# Side-chain replacements in a nanobody against a putative transcriptional regulator

The starting design was a 123-residue nanobody, modelled against a putative transcriptional regulator from Gammaproteobacteria, possibly a single domain of it.

Target: MKARIGIMSEQLIRIRLLAVAQGKYKPQENEPKIWYTSINAISQILRPENIELLRLMDSERPESLTKLSELTGRAKSNLSNTLKVLSEKGFVRLEQGNGKSLKPVALYTDFEIITDSELEHYLLQISIEQSAA

Starting nanobody: QVQLVETGGGLVQAGGSLRLSCAASGSTSGIVLMGWFRQAPGKEREFVATIMVTFPLTYYADSVKGRFTISRDNGKNMVYLQMHSLKPEDTAIYYCAAISIDSSGYLTVSDYWGQGTQVTVSS

The two are predicted to dock like this:
């Protein structure tokens, strides 16, 4: 379960969004599905304790936040906040468990951080061509 | 995390019509773009149509302009592809796609894809 995470400036991310929308850029199957604006940005989310949590969730597969709290010794409110952030950033899925509880599921346990100068240059060229047209 | 589910594919004769639907569920508030791509056997996945979620701006591949219409259901995260005057070359697996932006804290952009729905146009 390996995530491939791309690093690209906010400007280039917005150029990519418009290029995809216009059909001028087709995301490749093997390119990152998640993009951050800097290595520092991703490091604030993928802290060592969060990576450990993701790996624990993958190995123990807790049925609920209560079980995860027992496994980690962390308060449920603290875990809930962490899981909400990880879910919003695409690292956790919250599934409907038995009854009303949500089952936290790790989507990734291993990570590649990727910068891609060929993609960046290609996107800039598309942007230049759009402006000249 | 977003999940996309396509429906509405099937077998239709040339000249016929189909309407594809894509339902987005999960953390959908950040979705800014939804659209359709297709892949015929032995070919690369190609762009079909997109719609911007915040602004009702649509884009189409030249091969489908005038025949296909993309639309969305306001507030339900549903996107539709209305296909008319279907041709055998429209035969493909049609994939729903979405791009989500999360601006809480550091900016993050995520791409999502559905599993696809088969459209087959017979002569």
């Amino acid at each position: 379960m390996k995530a491939r995470i791309g690093i690209m400036s906010e400007q280039l991310i917005r150029i990519r969004l418009l290029a995809v929308a216009q059909g001028k850029y087709k995301p490749q199957e093997n390119e990152p599905k998640i993009w951050y604006t800097s290595i520092n940005a991703i490091s604030q989310i993928l802290r060592p304790e969060n990576i450990e949590l993701l790996r624990l969730m993958d190995s123990e597969r807790p049925e609920s936040l209560t079980k995860l709290s027992e496994l980690t010794g962390r308060a449920k409110s603290n875990l809930s906040n962490t899981l909400k952030v990880l879910s919003e950033k695409g690292f956790v899925r919250l599934e409907q468990g038995n009854g009303k509880s949500l089952k936290p599921v790790a989507l990734y346990t291993d990570f590649e951080i990727i910068t891609d100068s060929e993609l960046e240059h290609y996107l800039l060229q598309i942007s230049i061509e759009q402006s000249a047209a | 995390q977003v999940q996309l589910v396509e429906t509405g594919g099937g077998l239709v004769q040339a000249g016929g019509s189909l309407r594809l639907s894509c339902a987005a569920s999960g953390s959908t508030s950040g979705i800014v773009l939804m659209g359709w791509f297709r892949q015929a056997p032995g070919k690369e996945r190609e762009f079909v149509a997109t719609i911007m979620v915040t602004f009702p701006l649509t884009y189409y591949a030249d091969s489908v302009k005038g025949r296909f219409t993309i639309s969305r259901d306001n507030g339900k995260n549903m996107v539709y592809l209305q296909m008319h005057s279907l041709k055998p070359e429209d035969t493909a697996i049609y994939y729903c796609a979405a791009i989500s932006i999360d601006s809480s804290g550091y900016l993050t952009v995520s791409d999502y894809w559905g599993q696809g729905t088969q459209v087959t146009v017979s002569s």

Numbering is sequential along each chain, without an antibody numbering scheme. All structures were computed, and every effect on binding reflects a prediction model's judgment of the interface rather than a measurement.

The nanobody's Leu33 in CDR1, Thr50 and Tyr59 in CDR2, and Ile99 in CDR3 lay against a target helix bearing Leu17, Val20, Ala21 and Gln22. Further along CDR3, Val109 and Asp111 made backbone hydrogen bonds with target Trp35 and Lys33. Salt bridges joined the nanobody's Asp111, Asp102 and framework Glu44 to target Arg16, Lys89 and Lys26, respectively.

Each candidate was made from the best design so far, called the working design, and compared with it.

## Ile99 to Phe

The predicted effect of Ile99 to Phe on affinity was strongly detrimental. Isoleucine had rested on target Leu17 and Val20. Phenylalanine is also hydrophobic, but this candidate could not be placed reliably on the target, leaving the cause unclear.

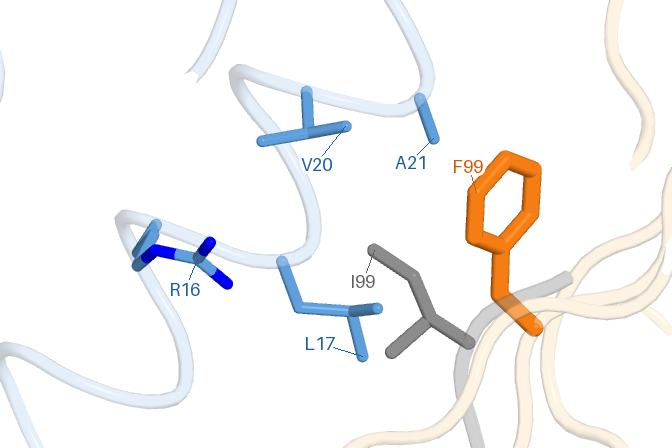
Ile99 to Phe near target Leu17 and Val20, with the old side chain gray, the new one orange and target residues blue. Each close-up shows one of several predicted models, with close polar atoms joined by dashes; the text goes by what most predictions agree on, which may be fewer bonds.

## Ser110 to Lys

Predicted binding for the Ser110 to Lys candidate was far weaker. This CDR3 serine had only grazed target Lys33 and Ile34, and the candidate had no dependable binding geometry. A positive charge may be unwelcome near the target's lysines.

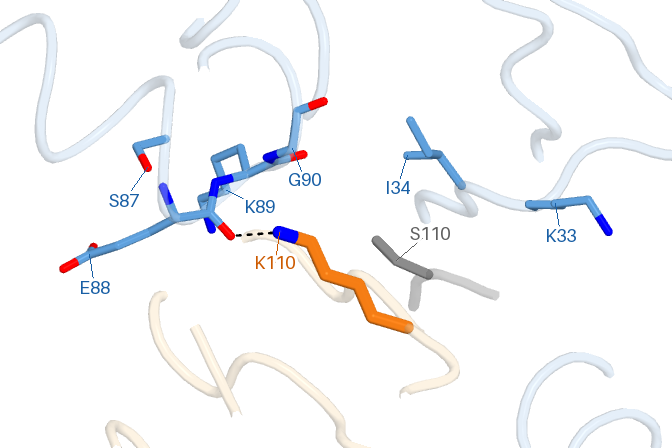
Ser110 to Lys beside target Lys33, Ile34 and Lys89.

## Tyr106 to Gly

Following Tyr106 to Gly, the nanobody was predicted to bind more weakly. The CDR3 tyrosine had covered target Ala41 and Gln44 and made a backbone hydrogen bond to Lys89. Glycine scarcely reached Lys89, and the nanobody's Asp102 and Thr108 also stopped packing against that lysine. The ring probably supported the surrounding loop as well.

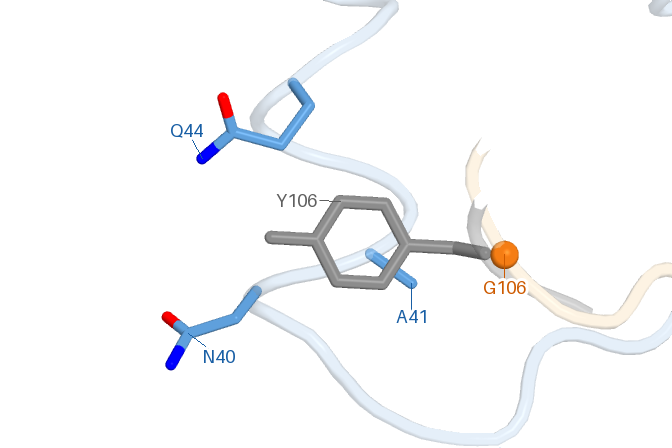
Tyr106 to Gly near target Ala41 and Gln44.

## Asp102 to Asn, Leu107 to Gly and Ser110 to Arg

With Asp102 to Asn, Leu107 to Gly and Ser110 to Arg, the complex was expected to form far less readily. No convincing arrangement emerged. These CDR3 replacements removed the charge paired with target Lys89, deleted a side chain resting on target Glu10 and Thr37, and again made position 110 positive. Any could have contributed.

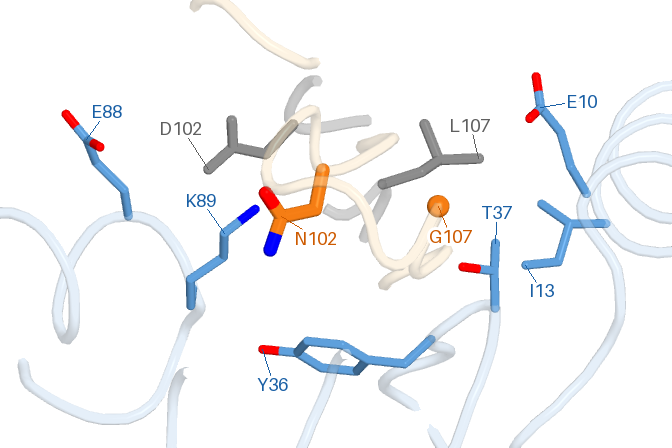
Leu107 to Gly and Asp102 to Asn, overlaid on the earlier pose, near target Glu10, Thr37 and Lys89.

## Ile101 to Arg

Ile101 to Arg was predicted to be very damaging to affinity. This CDR3 isoleucine had only brushed target Leu17, which hardly explains why the candidate's placement became uncertain. A long, charged side chain may suit that hydrophobic neighbor poorly.

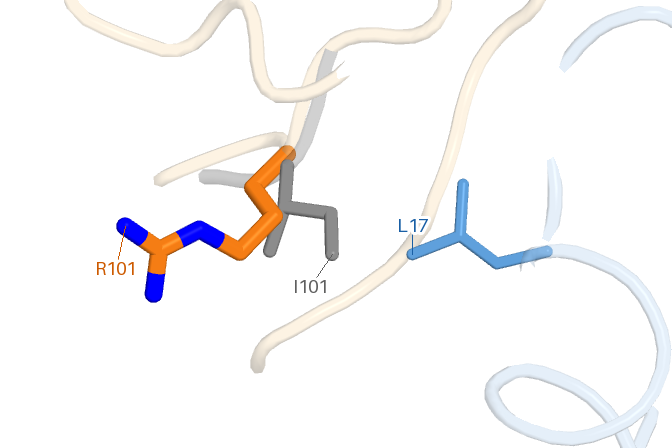
Ile101 to Arg, overlaid on the earlier pose, beside target Leu17.

## Leu33 to Ile, Ser110 to Ala and Asp111 to Glu

Computed binding strength with Leu33 to Ile, Ser110 to Ala and Asp111 to Glu was far below that of the working design. The leucine had contacted target Leu17, Val20 and Ala21, the serine little, and the aspartate Arg16 and Lys33. Although each replacement was chemically mild, the complex could not be modelled reliably, and none could be singled out.

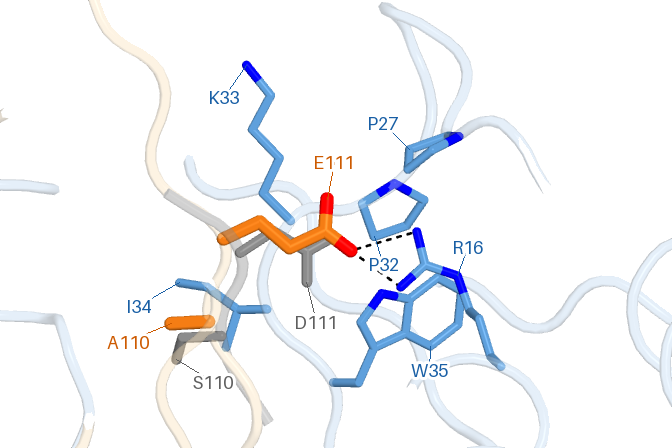
Asp111 to Glu and Ser110 to Ala near target Arg16, Lys33 and Ile34.

## Ser110 to Leu

After Ser110 to Leu, the nanobody was predicted to bind more strongly. Leucine settled against target Ile34 and Gly90, where serine had made little contact. Burying this surface without adding charge apparently outweighed the loss of packing between the nanobody's Asp102 and target Lys89. This candidate became the working design.

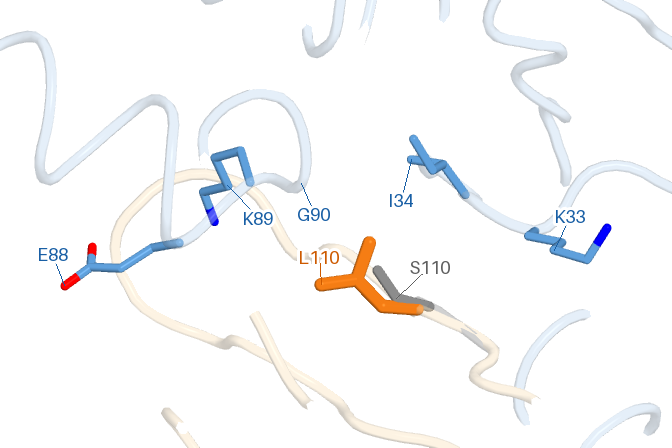
Ser110 to Leu beside target Ile34 and Gly90.

## Ile99 to Val, Asp102 to Asn and Val109 to His

With Ile99 to Val, Asp102 to Asn and Val109 to His, complex formation was expected to be much less favorable. The replacements shortened a side chain on target Leu17 and Val20, removed the charge facing Lys89, and put a polar ring where valine had met Ile13. Without a trustworthy structure, their effects could not be separated.

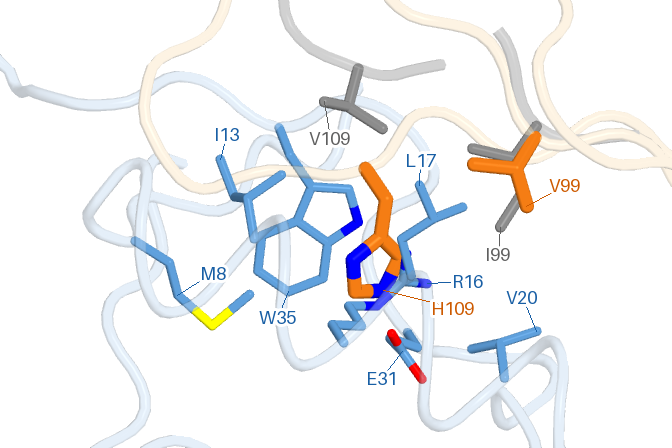
Ile99 to Val and Val109 to His, overlaid on the earlier pose, near target Ile13, Leu17 and Val20.

## Ile99 to Phe, Thr108 to Val and Asp111 to Glu

The combined effect of Ile99 to Phe, Thr108 to Val and Asp111 to Glu was predicted to be beneficial, and all three were carried forward. Phe99 kept target Leu17 and Val20 and also reached Pro27. Val108 still lay on target Tyr36 and Lys89, without threonine's hydrogen bond. Glu111 retained the Arg16 salt bridge and Lys33 backbone bond, touched Pro27, and no longer sat close to the target's negative Glu31.

Nearby, the nanobody's Ile101 gained packing on target Leu17, while its Val32 and Leu33 lost theirs, and Leu33 also left Val20. No single replacement could be credited. Phe99 had fared badly alone in the starting design, so its effect seemed to depend on its companions, possibly including Leu110.

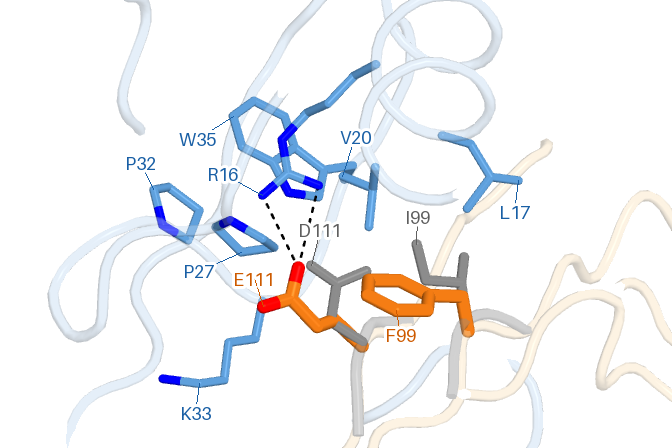
Asp111 to Glu and Ile99 to Phe near target Arg16, Leu17, Val20 and Pro27.

## Leu107 to His

Binding of the Leu107 to His candidate appeared far weaker in the prediction. Histidine kept leucine's contacts with target Glu10 and Thr37 and added a hydrogen bond to Glu10. However, the nanobody's Ser104 and Tyr106 lost their backbone bonds to target Lys89, and Val108 lost its packing there. Ser104 formed a different hydrogen bond to that lysine, but the new bonds apparently did not repay the disturbance to the loop.

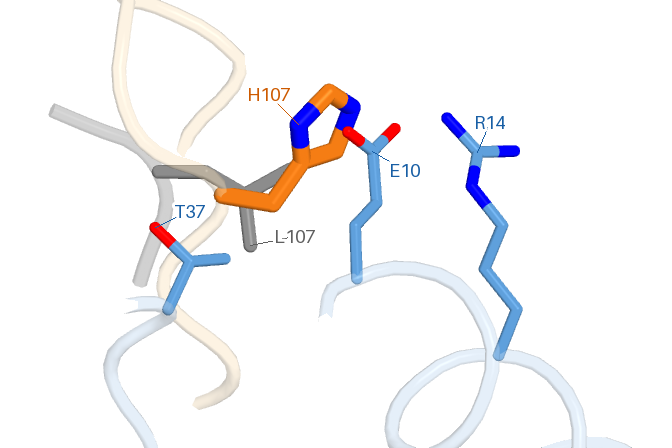
Leu107 to His beside target Glu10 and Thr37.

## Glu111 to Asn

Following Glu111 to Asn, predicted binding was much weaker, with no well-defined complex. Asparagine is shorter and neutral, so losing the salt bridge to target Arg16 was a likely cause.

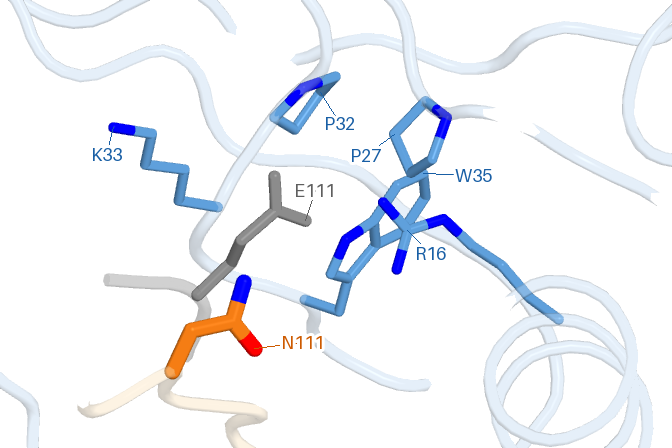
Glu111 to Asn near target Arg16, Pro27 and Lys33.

## Val109 to Leu

With Val109 to Leu, the complex was expected to form more readily. Leucine preserved the contact with target Ile13 and the backbone bond to Trp35, and added packing on Leu17 and Trp35. Its longer reach probably filled this hydrophobic patch better. Target Leu17 also regained the nanobody's Leu33 while losing Ile101. The working design now included Leu109.

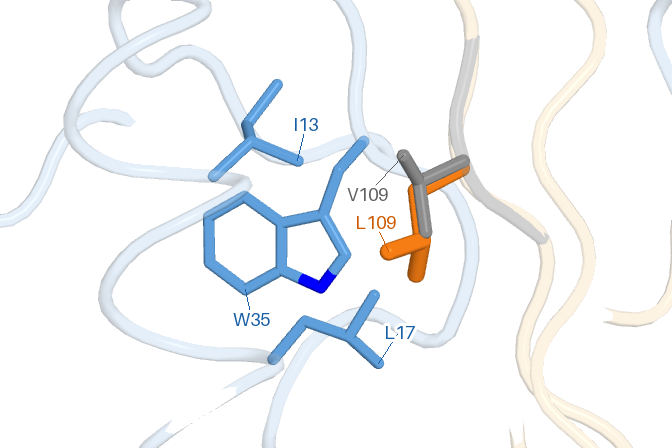
Val109 to Leu among target Ile13, Leu17 and Trp35.

## Glu111 to Ala

The computed effect of Glu111 to Ala was severely detrimental, and the nanobody's position was left uncertain. A methyl group cannot pair with target Arg16 and offers little surface to Pro27 and Lys33.

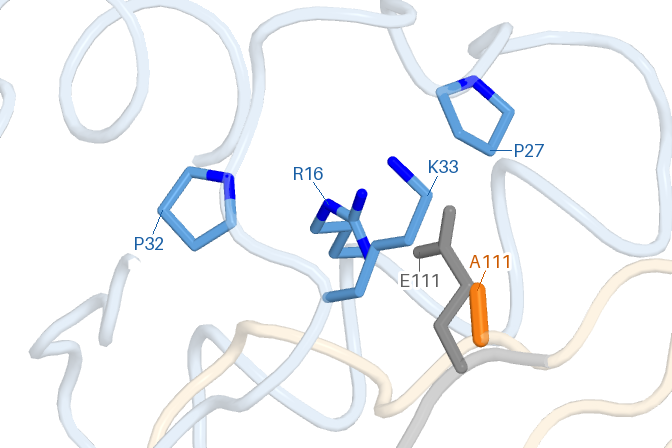
Glu111 to Ala, overlaid on the earlier pose, near target Arg16, Pro27 and Lys33.

## Leu33 to Lys, Met52 to Leu and Leu107 to Glu

Predicted binding with Leu33 to Lys, Met52 to Leu and Leu107 to Glu fell far short of the working design's. Met52 in CDR2 had only skimmed target Leu18 and Ala21. The other replacements brought a positive charge toward target Leu17 and Ala21 and a negative one toward Glu10. Both were plausible liabilities, but no reliable structure distinguished them.

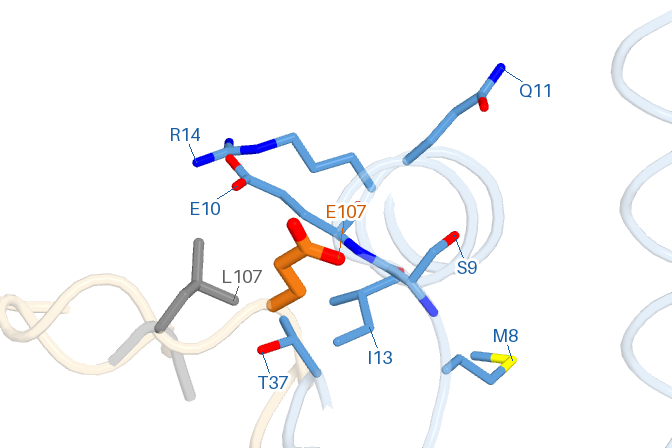
Leu107 to Glu, overlaid on the earlier pose, near target Glu10 and Thr37.

## Tyr59 to Asn

After Tyr59 to Asn, the nanobody was predicted to bind about as strongly as before. Asparagine kept the contacts with target Ala21 and Gln22 and added a hydrogen bond to the Ala21 backbone, perhaps offsetting its smaller surface. The working design kept tyrosine.

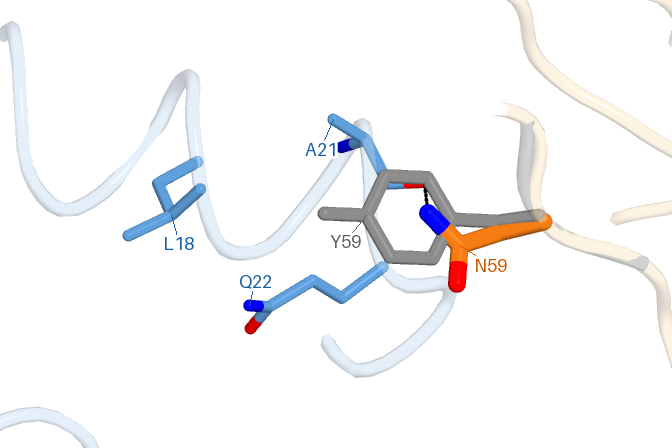
Tyr59 to Asn beside target Ala21 and Gln22.

## Glu111 to Leu

With Glu111 to Leu, the complex was expected to form much less readily, and no credible placement was found. Leucine offers bulk but no charge for target Arg16. Alongside asparagine and alanine, this suggested that the position needed an acid.

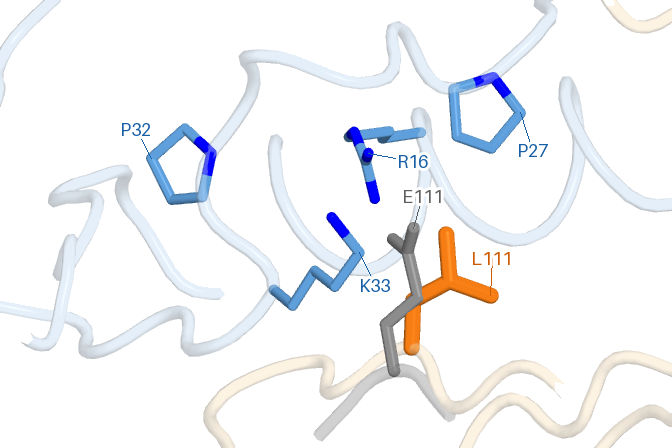
Glu111 to Leu, overlaid on the earlier pose, near target Arg16, Pro27 and Lys33.

## Ile101 to Val, Leu109 to Ile and Leu110 to Gly

Together, Ile101 to Val, Leu109 to Ile and Leu110 to Gly were predicted to harm affinity greatly. They trimmed a marginal contact with target Arg14 and Leu17, reshaped the side chain on Ile13, Leu17 and Trp35, and removed the one on Ile34 and Gly90. Lost hydrophobic packing was a reasonable explanation, though the uncertain structure isolated no cause.

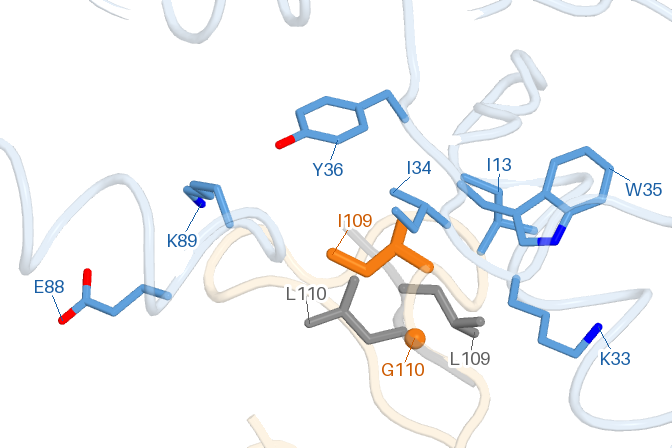
Leu109 to Ile and Leu110 to Gly, overlaid on the earlier pose, near target Ile13, Ile34 and Trp35.

## The final design and the target's preferences

The best design carried Ile99 to Phe, Thr108 to Val, Val109 to Leu, Ser110 to Leu and Asp111 to Glu, all in CDR3. Its interface was modelled with confidence, and its predicted binding was far stronger than the starting design's.

Final nanobody: QVQLVETGGGLVQAGGSLRLSCAASGSTSGIVLMGWFRQAPGKEREFVATIMVTFPLTYYADSVKGRFTISRDNGKNMVYLQMHSLKPEDTAIYYCAAFSIDSSGYLVLLEYWGQGTQVTVSS

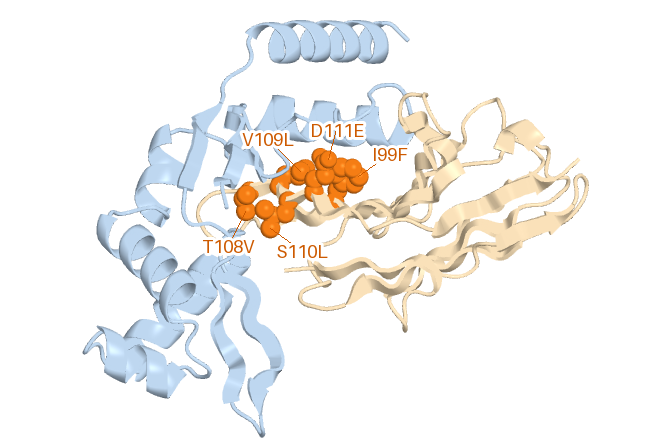
The whole final complex, with the target pale blue, the nanobody pale orange and side chains that differ from the start as orange spheres.

The predictions favored a CDR3 whose backbone bonded to target Lys33 and Trp35, with hydrophobic side chains alongside. Leucine suited nanobody position 109, against target Ile13, Leu17 and Trp35, and position 110, against Ile34 and Gly90. Position 111 called for an acid facing target Arg16. Phe99, Val108 and Glu111 were favored as a group, with Leu110 already present.

The predictions also favored keeping the nanobody's Tyr106 and Leu107, which seemed to hold the loop against target Lys89, while position 59 accepted tyrosine or asparagine. They argued against neutral residues at 111, positive ones at 101 or 110, glycine at 106, and histidine at 107, whose extra hydrogen bond came at the cost of neighboring contacts.